Improving a Nanobody Against a Nudix Hydrolase Domain, One Swap at a Time

The target is a Nudix hydrolase domain-containing protein from the Microgenomates group.

Target sequence: MGHSVFIILVTGVLRDGQDRILLLKRSKTNKNFQEYWQLPEGKMEFGEQPRETLARELDEELGLELRSAGSFNVCSKTFSAAGKQLHLLRVIMSTRYKGKILLSKEHSEYKWVDPAQARKMPKLVPGIKEVLTLLNR

Starting nanobody: EVQLVESGGGLVQPGGSLRLSCAASDYTLTNFILGWYRQAPGKGREFVAAIESDGTAYYADSVKGRFTISRDNSKNTVYLQMNSLRAEDTAVYYCAAFPDYLIDLYYWGQGTQVTVSS

Co-folded model of the target and the binder:
């Protein structure tokens, strides 16, 4: 048995005035799932609180200022590789923000989508369907 | 470090079939999403198919109905059955493995050539 590594992901659920959620299209320069849709999400760095991860991600990827955030769900999954365990934990946070979206080069497009329609979109990155399903519960 | 090794490529006539395999030499692939990408000369690498640990499969529109992805977790192997091959399927096919929660953490194989010509 190898050692275990935990990775914490913080996923932001941003809503507009019509309760649509923000989805981001991965640019063609990405190495994986080019042109697939995802939620804003960042990997927690050592020493960050989840809100700090979310704030950094909003700033870097969207040019937005985080105003407040709370979690509404946490889920996790383990992966085994070469005798090592990888434990991924996703913290899903309602996200209030200020500013106008200015995408980084990592995303080519954004869309405000009704949650029910988002679940039906083609080309969603894997794992995001699970998050979108939780938004109805 | 994960080492992924593809096999099963080759030369085939249009309308023919090939079965690609990809195995991890040092790893289990249980719980990873496993996938296939391809790259034709002078083009970017494009998505072909992926399969989640629970068997949920995804296909590019260009191959849907002709290609079938499957996995055998007991053998640490993912397969791509390619039927009704066309000249435009000619490419180097790459195996990929990644967690579904973190798709930017991924491993690639070295590729296997598939050539479809008469």
């Amino acid at each position: 048995m190898g050692h275990s590594v935990f990775i914490i992901l913080v996923t932001g659920v941003l809503r507009d005035g019509q309760d649509r959620i923000l989805l981001l299209k991965r640019s063609k320069t990405n190495k994986n799932f080019q042109e697939y849709w995802q939620l804003p999400e960042g990997k927690m760095e050592f020493g960050e609180q989840p809100r700090e991860t979310l704030a950094r991600e909003l700033d870097e990827e969207l040019g937005l200022e985080l105003r407040s955030a709370g979690s509404f769900n946490v889920c996790s999954k383990t992966f085994s590789a070469a005798g090592k365990q990888l434990h991924l934990l996703r913290v899903i946070m309602s996200t209030r923000y200020k500013g106008k979206i200015l995408l980084s080069k990592e995303h080519s497009e954004y869309k405000w989508v009704d949650p029910a329609q988002a679940r039906k979109m083609p080309k969603l990155v894997p794992g995001i369907k699970e998050v979108l399903t939780l938004l109805n519960r | 470090e994960v080492q992924l090794v593809e096999s099963g490529g080759g030369l085939v006539q249009p309308g023919g079939s090939l079965r690609l395999s990809c195995a991890a030499s040092d790893y289990t692939l249980t719980n990873f999403i496993l996938g296939w990408y391809r790259q034709a000369p002078g083009k970017g690498r494009e998505f072909v198919a992926a399969i989640e640990s629970d068997g949920t499969a995804y296909y590019a529109d260009s191959v849907k109905g002709r290609f079938t992805i499957s996995r055998d977790n007991s053998k640490n192997t993912v397969y791509l059955q390619m039927n009704s091959l066309r000249a435009e399927d000619t490419a180097v096919y790459y195996c990929a493995a990644f967690p579904d929660y973190l798709i930017d953490l991924y491993y690639w194989g070295q590729g296997t050539q598939v050539t479809v010509s008469s």

Every structure and every outcome here is computed, not measured, so real binding could turn out differently.

The first candidate is L105R, and its predicted interface is likely worse than that of the working design, which at this point is the starting nanobody. Residues are numbered sequentially along each chain. Binder Leu105 sits in CDR3, where it only grazes target Leu86. The model does not settle on a position for Arg105. A likely reason for the loss is that a charged side chain gains little beside a greasy leucine. The working design stays as it is.

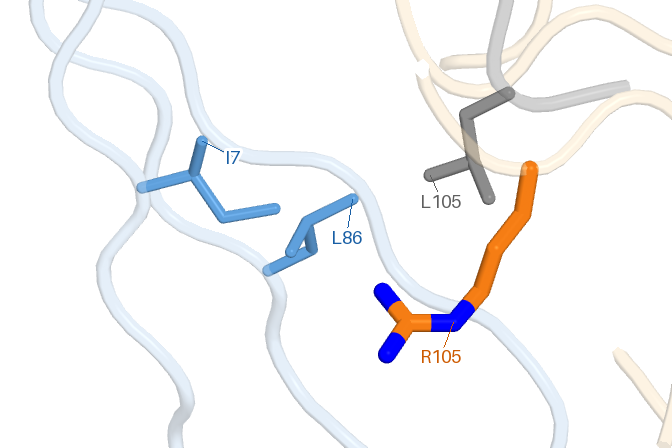
Close-up of L105R on the binder, with the old side chain in gray, the new one in orange, and target residues Ile7 and Leu86 in blue. Each close-up shows one of several predicted models, with close polar atoms joined by dashes; some don't hold up in repeat predictions, and the text doesn't count them.

Next, the binder is altered by F98L + Y101D, and its predicted grip on the target is loosened. Both residues are in CDR3. Phe98 stacks against target Phe33, while Tyr101 lies along target Cys75, Ser76, Lys77, Leu88 and Arg90, with its backbone hydrogen-bonded to Arg90. The new contacts are unclear. The pair gives up two aromatic rings, which may explain the loss, but the swaps are not tested apart. Neither is kept.

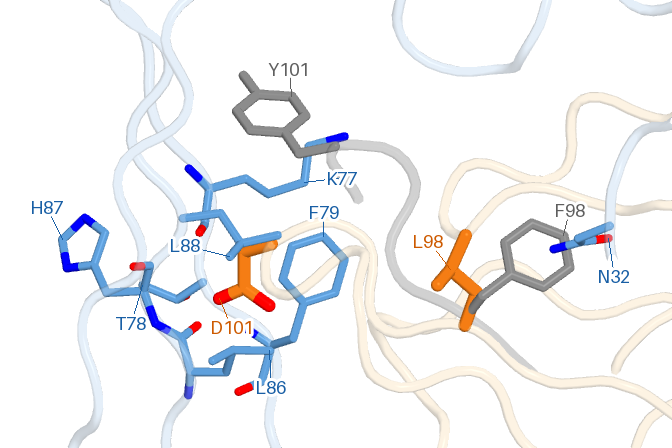
Close-up of F98L + Y101D on the binder, near target residues Asn32, Lys77, Phe79, Leu86 and Leu88.

With P99R on the binder, predicted binding is down versus the working design. Pro99, in CDR3, nestles against target Phe79, Leu86 and Leu88, an entirely hydrophobic trio. Where Arg99 would go is uncertain, but a positive charge probably finds no partner among those three side chains. The starting nanobody remains the one to beat.

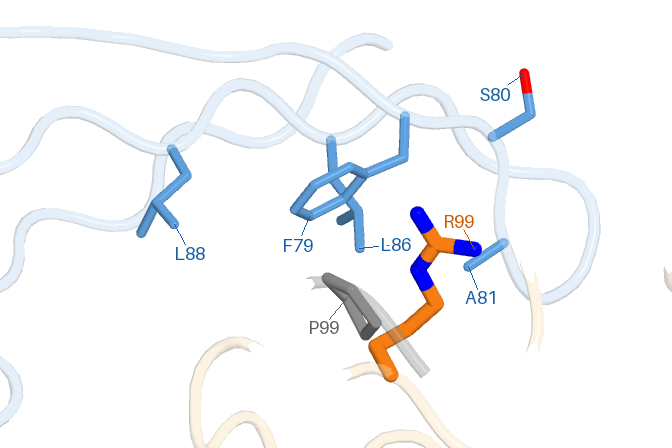
Close-up of P99R on the binder, near target residues Phe79, Ser80, Ala81, Leu86 and Leu88.

Our model suggests that T28S hinders recognition of the target. Thr28, in CDR1, makes only marginal contact with target Ser80 and Ala81. Serine keeps the hydroxyl and drops a methyl group, a very small change, and its modelled placement is not dependable. The contacts do not explain the result. The swap is set aside.

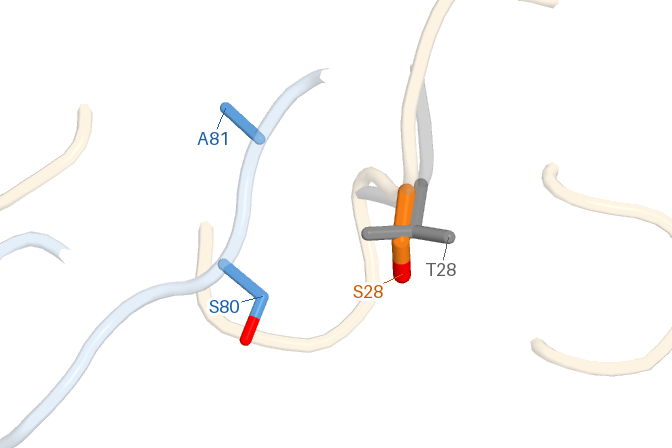
Close-up of T28S on the binder, near target residues Ser80 and Ala81.

The candidate I103Y + D104Y has a predicted affinity decreased relative to the working design. In CDR3, Ile103 packs against target Phe33 and Val125 and hydrogen-bonds through its backbone to target Asn32. Its neighbor Asp104 forms a salt bridge with target Arg26. Tyrosine at 104 carries no negative charge, so losing that ionic pair may contribute, although the two swaps cannot be separated. The working design does not change.

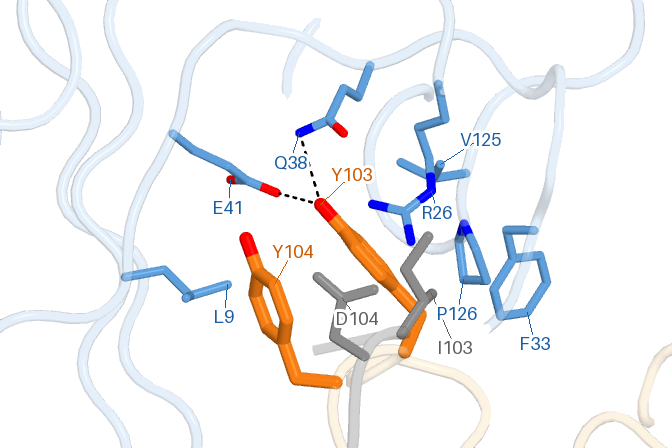
Close-up of I103Y + D104Y on the binder, near target residues Arg26, Phe33, Glu41, Val125 and Pro126.

Against the target, P99E is predicted to make for a worse binder. This is the same proline that rests on target Phe79, Leu86 and Leu88, now given a negative charge instead of a positive one. The pose of Glu99 is unresolved. Since both charges lose here, the likelier problem is charge itself in a hydrophobic spot, not its sign. Pro99 stays.

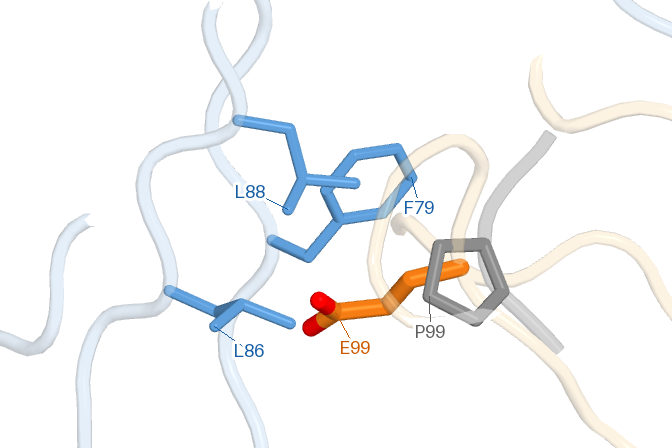
Close-up of P99E on the binder, near target residues Phe79, Leu86 and Leu88.

For Y27W + D100T, the predicted interface is likely worse than that of the working design. Tyr27, in CDR1, covers target Ala81 and Ala82. Asp100, in CDR3, touches target Lys77 and forms a salt bridge with it. Threonine cannot supply that negative charge, which is one possible cause, but the tryptophan swap arrives at the same time and neither new side chain is placed reliably. Both are dropped.

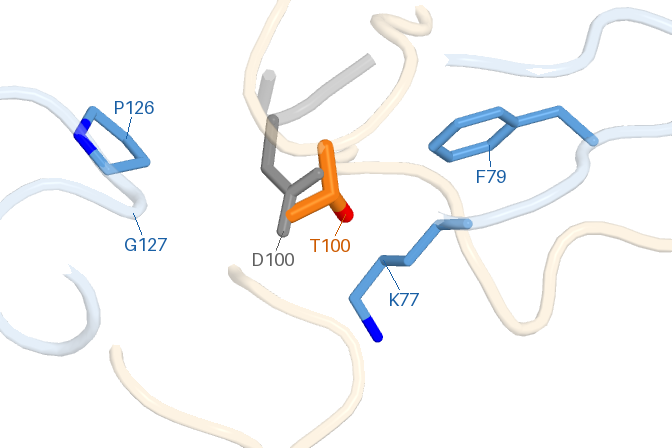
Close-up of D100T, from the candidate Y27W + D100T, near target residues Lys77, Phe79, Pro126 and Gly127.

The binder is then altered by Y58W, and its predicted grip is loosened. Tyr58 belongs to CDR2 and, in the starting pose, makes only light contact with target Pro126. Tryptophan is larger and lacks the tyrosine hydroxyl, but with so little contact before and no trustworthy pose after, the cause stays open. Tyr58 is retained.

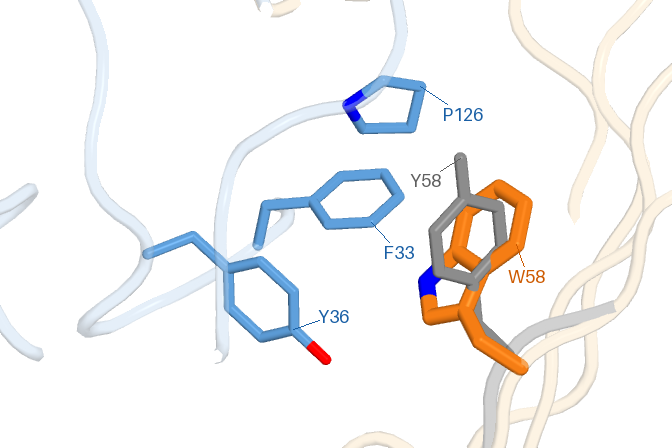
Close-up of Y58W on the binder, near target residues Phe33, Tyr36 and Pro126.

With P99S + I103G on the binder, predicted binding is down versus the working design. Pro99 has its hydrophobic contacts with target Phe79, Leu86 and Leu88; Ile103 has Phe33 and Val125, plus the backbone bond to Asn32. Both replacements are smaller, and glycine has no side chain to pack at all, so lost hydrophobic surface is a fair guess. Which swap matters more is unknown. The starting nanobody still leads.

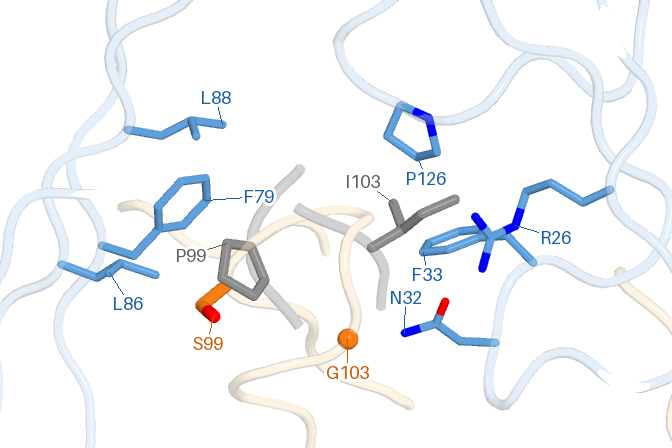
Close-up of P99S + I103G on the binder, near target residues Asn32, Phe33, Phe79, Leu86 and Leu88.

Our model suggests that D100T + D104W hinders recognition of the target. Here two CDR3 acids go at once: Asp100, paired with target Lys77, and Asp104, paired with target Arg26. Neither replacement carries a charge, so the loss of both salt bridges may be to blame, though the modelled positions of the new side chains are too uncertain to confirm it. Nothing is carried forward.

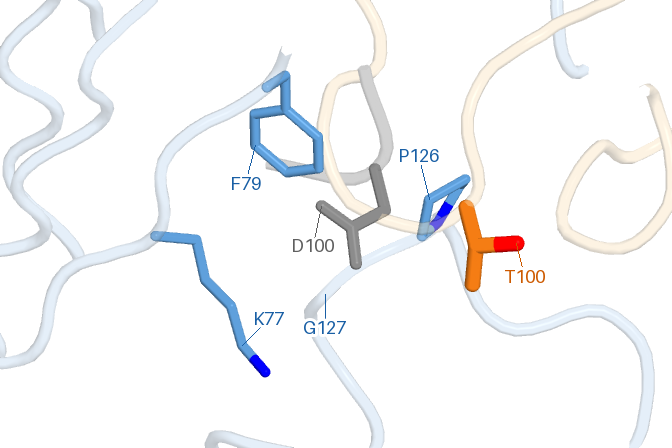
Close-up of D100T, from the candidate D100T + D104W, near target residues Lys77, Phe79, Pro126 and Gly127.

The candidate D100A + L105F has a predicted affinity increased relative to the working design. Ala100 gives up the contact and salt bridge with target Lys77 and makes no steady contact of its own. Phe105, where leucine only brushed Leu86, now packs against target Ile7 and Leu86. Elsewhere, binder Thr30 gains a backbone-to-backbone hydrogen bond with target Ser80 and Asn31 reaches Lys77, while Pro99 and Tyr101 lose some packing. The aromatic ring's added hydrophobic contact may outweigh the lost ion pair, but the swaps come as a pair. Both become part of the working design.

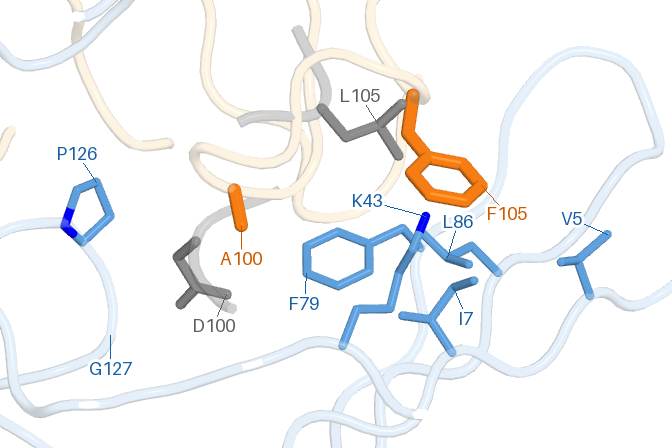
Close-up of D100A + L105F on the binder, near target residues Val5, Ile7, Lys43, Leu86 and Pro126.

Against the target, I33W + Y59F is predicted to make for a worse binder. Ile33, in CDR1, packs on target Pro126; Trp33 keeps that contact and adds Phe33 of the target. Tyr59, in CDR2, hydrogen-bonds to target Tyr36 through its backbone, and Phe59 does the same. Binder Val2 and Tyr101 even pick up new contacts. The listed contacts therefore do not explain the decline, a reminder that more contacts need not mean better predicted binding. The working design keeps Ile33 and Tyr59.

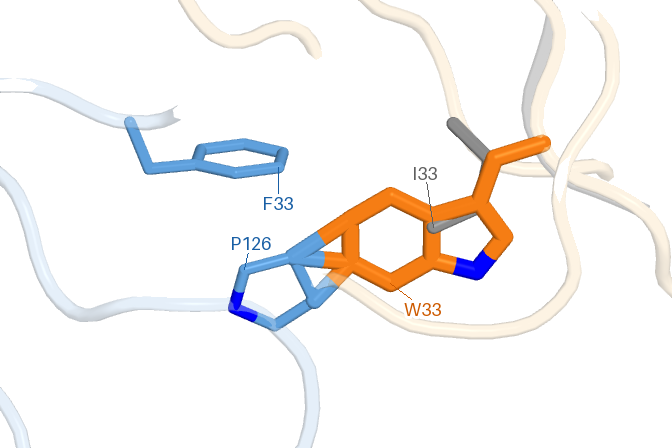
Close-up of I33W, from the candidate I33W + Y59F, near target residues Phe33 and Pro126.

For Y58W + L102F, the predicted interface is likely far worse than that of the working design. Tyr58 now packs against target Phe33, Tyr36 and Pro126, a fuller set than in the starting pose, and Leu102 in CDR3 packs on target Leu9. Neither new side chain has a reliable position. Both are bulkier than what they replace, so crowding is possible but unproven. The swaps are discarded together.

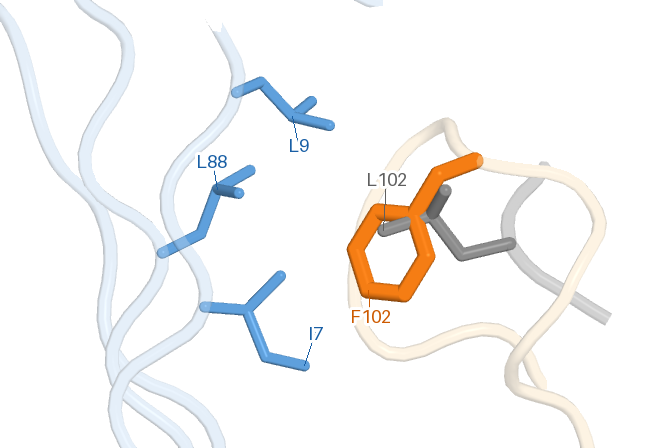
Close-up of L102F, from the candidate Y58W + L102F, near target residues Ile7, Leu9 and Leu88.

The binder is altered by A57T + Y101F, and its predicted grip on the target is tightened. Residue 57, in CDR2, has no steady contact before or after. In the current pose, Tyr101 hydrogen-bonds to target Glu41 and packs on Phe33 and Val125, with a backbone bond to Asn32. Phe101 loses the bond to Glu41, keeps the other contacts and adds Arg26 and Gln38. Nearby, Leu102 now packs on Glu41, and Ile103 on Ile7 and Leu9. Broader packing may compensate for the missing hydroxyl, though A57T is not ruled out as a contributor. Both swaps are carried forward.

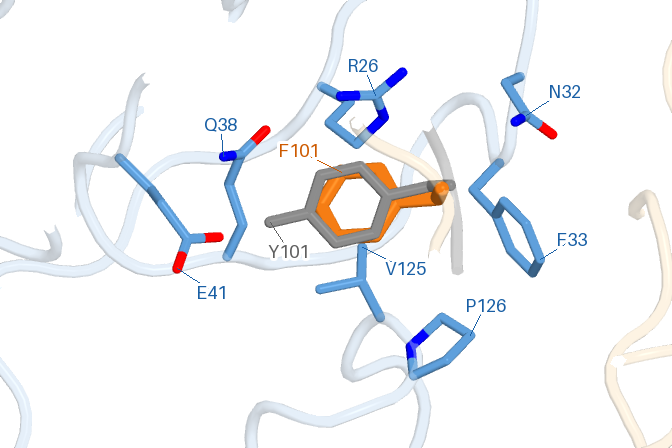
Close-up of Y101F, from the candidate A57T + Y101F, near target residues Arg26, Asn32, Phe33, Glu41 and Val125.

With I103T on the binder, predicted binding is up by a large margin versus the working design. Ile103 had been packing on target Ile7, Leu9 and Leu88, whereas Thr103 scarcely meets Ile7. Several other contacts vanish too, including the backbone bonds of Thr30 to Ser80 and Phe101 to Asn32. In return, binder Phe32 packs on Leu86, Phe47 on Gln34, and Asp104 forms a salt bridge with target Lys43. That new ion pair may help, but the contacts at position 103 itself do not account for so large a gain. Thr103 joins the working design.

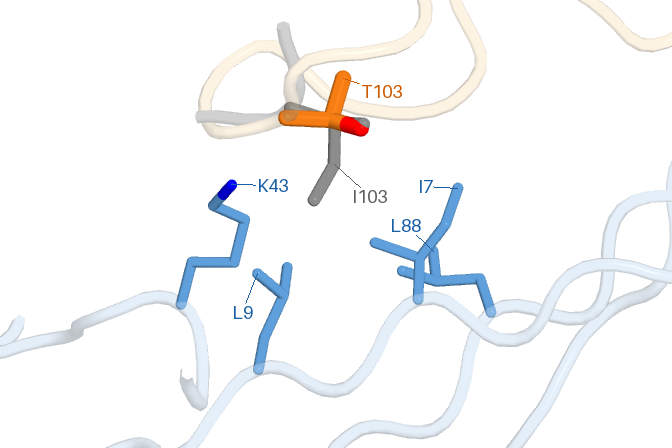
Close-up of I103T on the binder, near target residues Ile7, Leu9, Lys43 and Leu88.

Our model suggests that Y58F + F105R greatly hinders recognition of the target. Tyr58 packs on target Phe33, Tyr36 and Pro126, and Phe105 is set among Val5, Ile7 and Leu86. Neither replacement is placed dependably. Putting a charge among those three hydrophobic residues is the likelier trouble, in line with the earlier loss of L105R, but Y58F cannot be cleared. The working design is left intact.

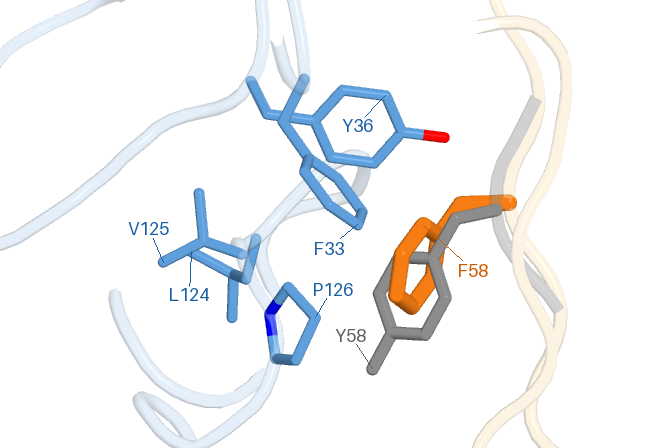
Close-up of Y58F, from the candidate Y58F + F105R, near target residues Phe33, Tyr36, Val125 and Pro126.

The best design overall is therefore the one carrying A57T, D100A, Y101F, I103T and L105F, predicted to bind far better than the starting nanobody.

Final nanobody: EVQLVESGGGLVQPGGSLRLSCAASDYTLTNFILGWYRQAPGKGREFVAAIESDGTTYYADSVKGRFTISRDNSKNTVYLQMNSLRAEDTAVYYCAAFPAFLTDFYYWGQGTQVTVSS

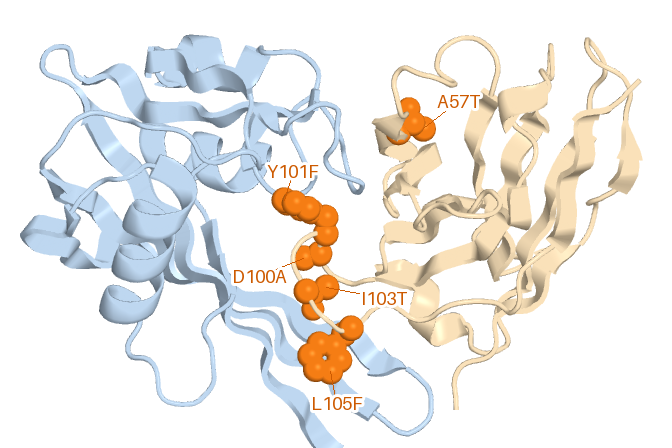
The whole final complex, with the target in pale blue, the binder in pale orange, and the side chains that differ from the start as orange spheres.

What does this target want from a binder? The predictions favor a CDR3 that meets its hydrophobic strands with uncharged side chains. Position 105 suits phenylalanine, against Val5, Ile7 and Leu86; arginine is best avoided there. Position 99 suits proline, against Phe79, and both charges lose there. Position 101 does well as phenylalanine, against Arg26, Phe33 and Val125, though that swap came with A57T. Position 103 favors threonine, for reasons the contacts leave open. At 104, an acid is worth keeping: it pairs with Lys43 in the final pose, and both aromatic replacements lost, each alongside another swap. The acid at 100 looks dispensable, at least when L105F comes with it.

Around this core, Tyr58 packs on Phe33, Tyr36 and Pro126, and no candidate that replaced it improved. Phe98 and Phe47 also pack on Phe33, and Ile33 on Pro126. Extra bulk at 33, 58 or 102 has not paid off in the predictions, though only Y58W was tried alone.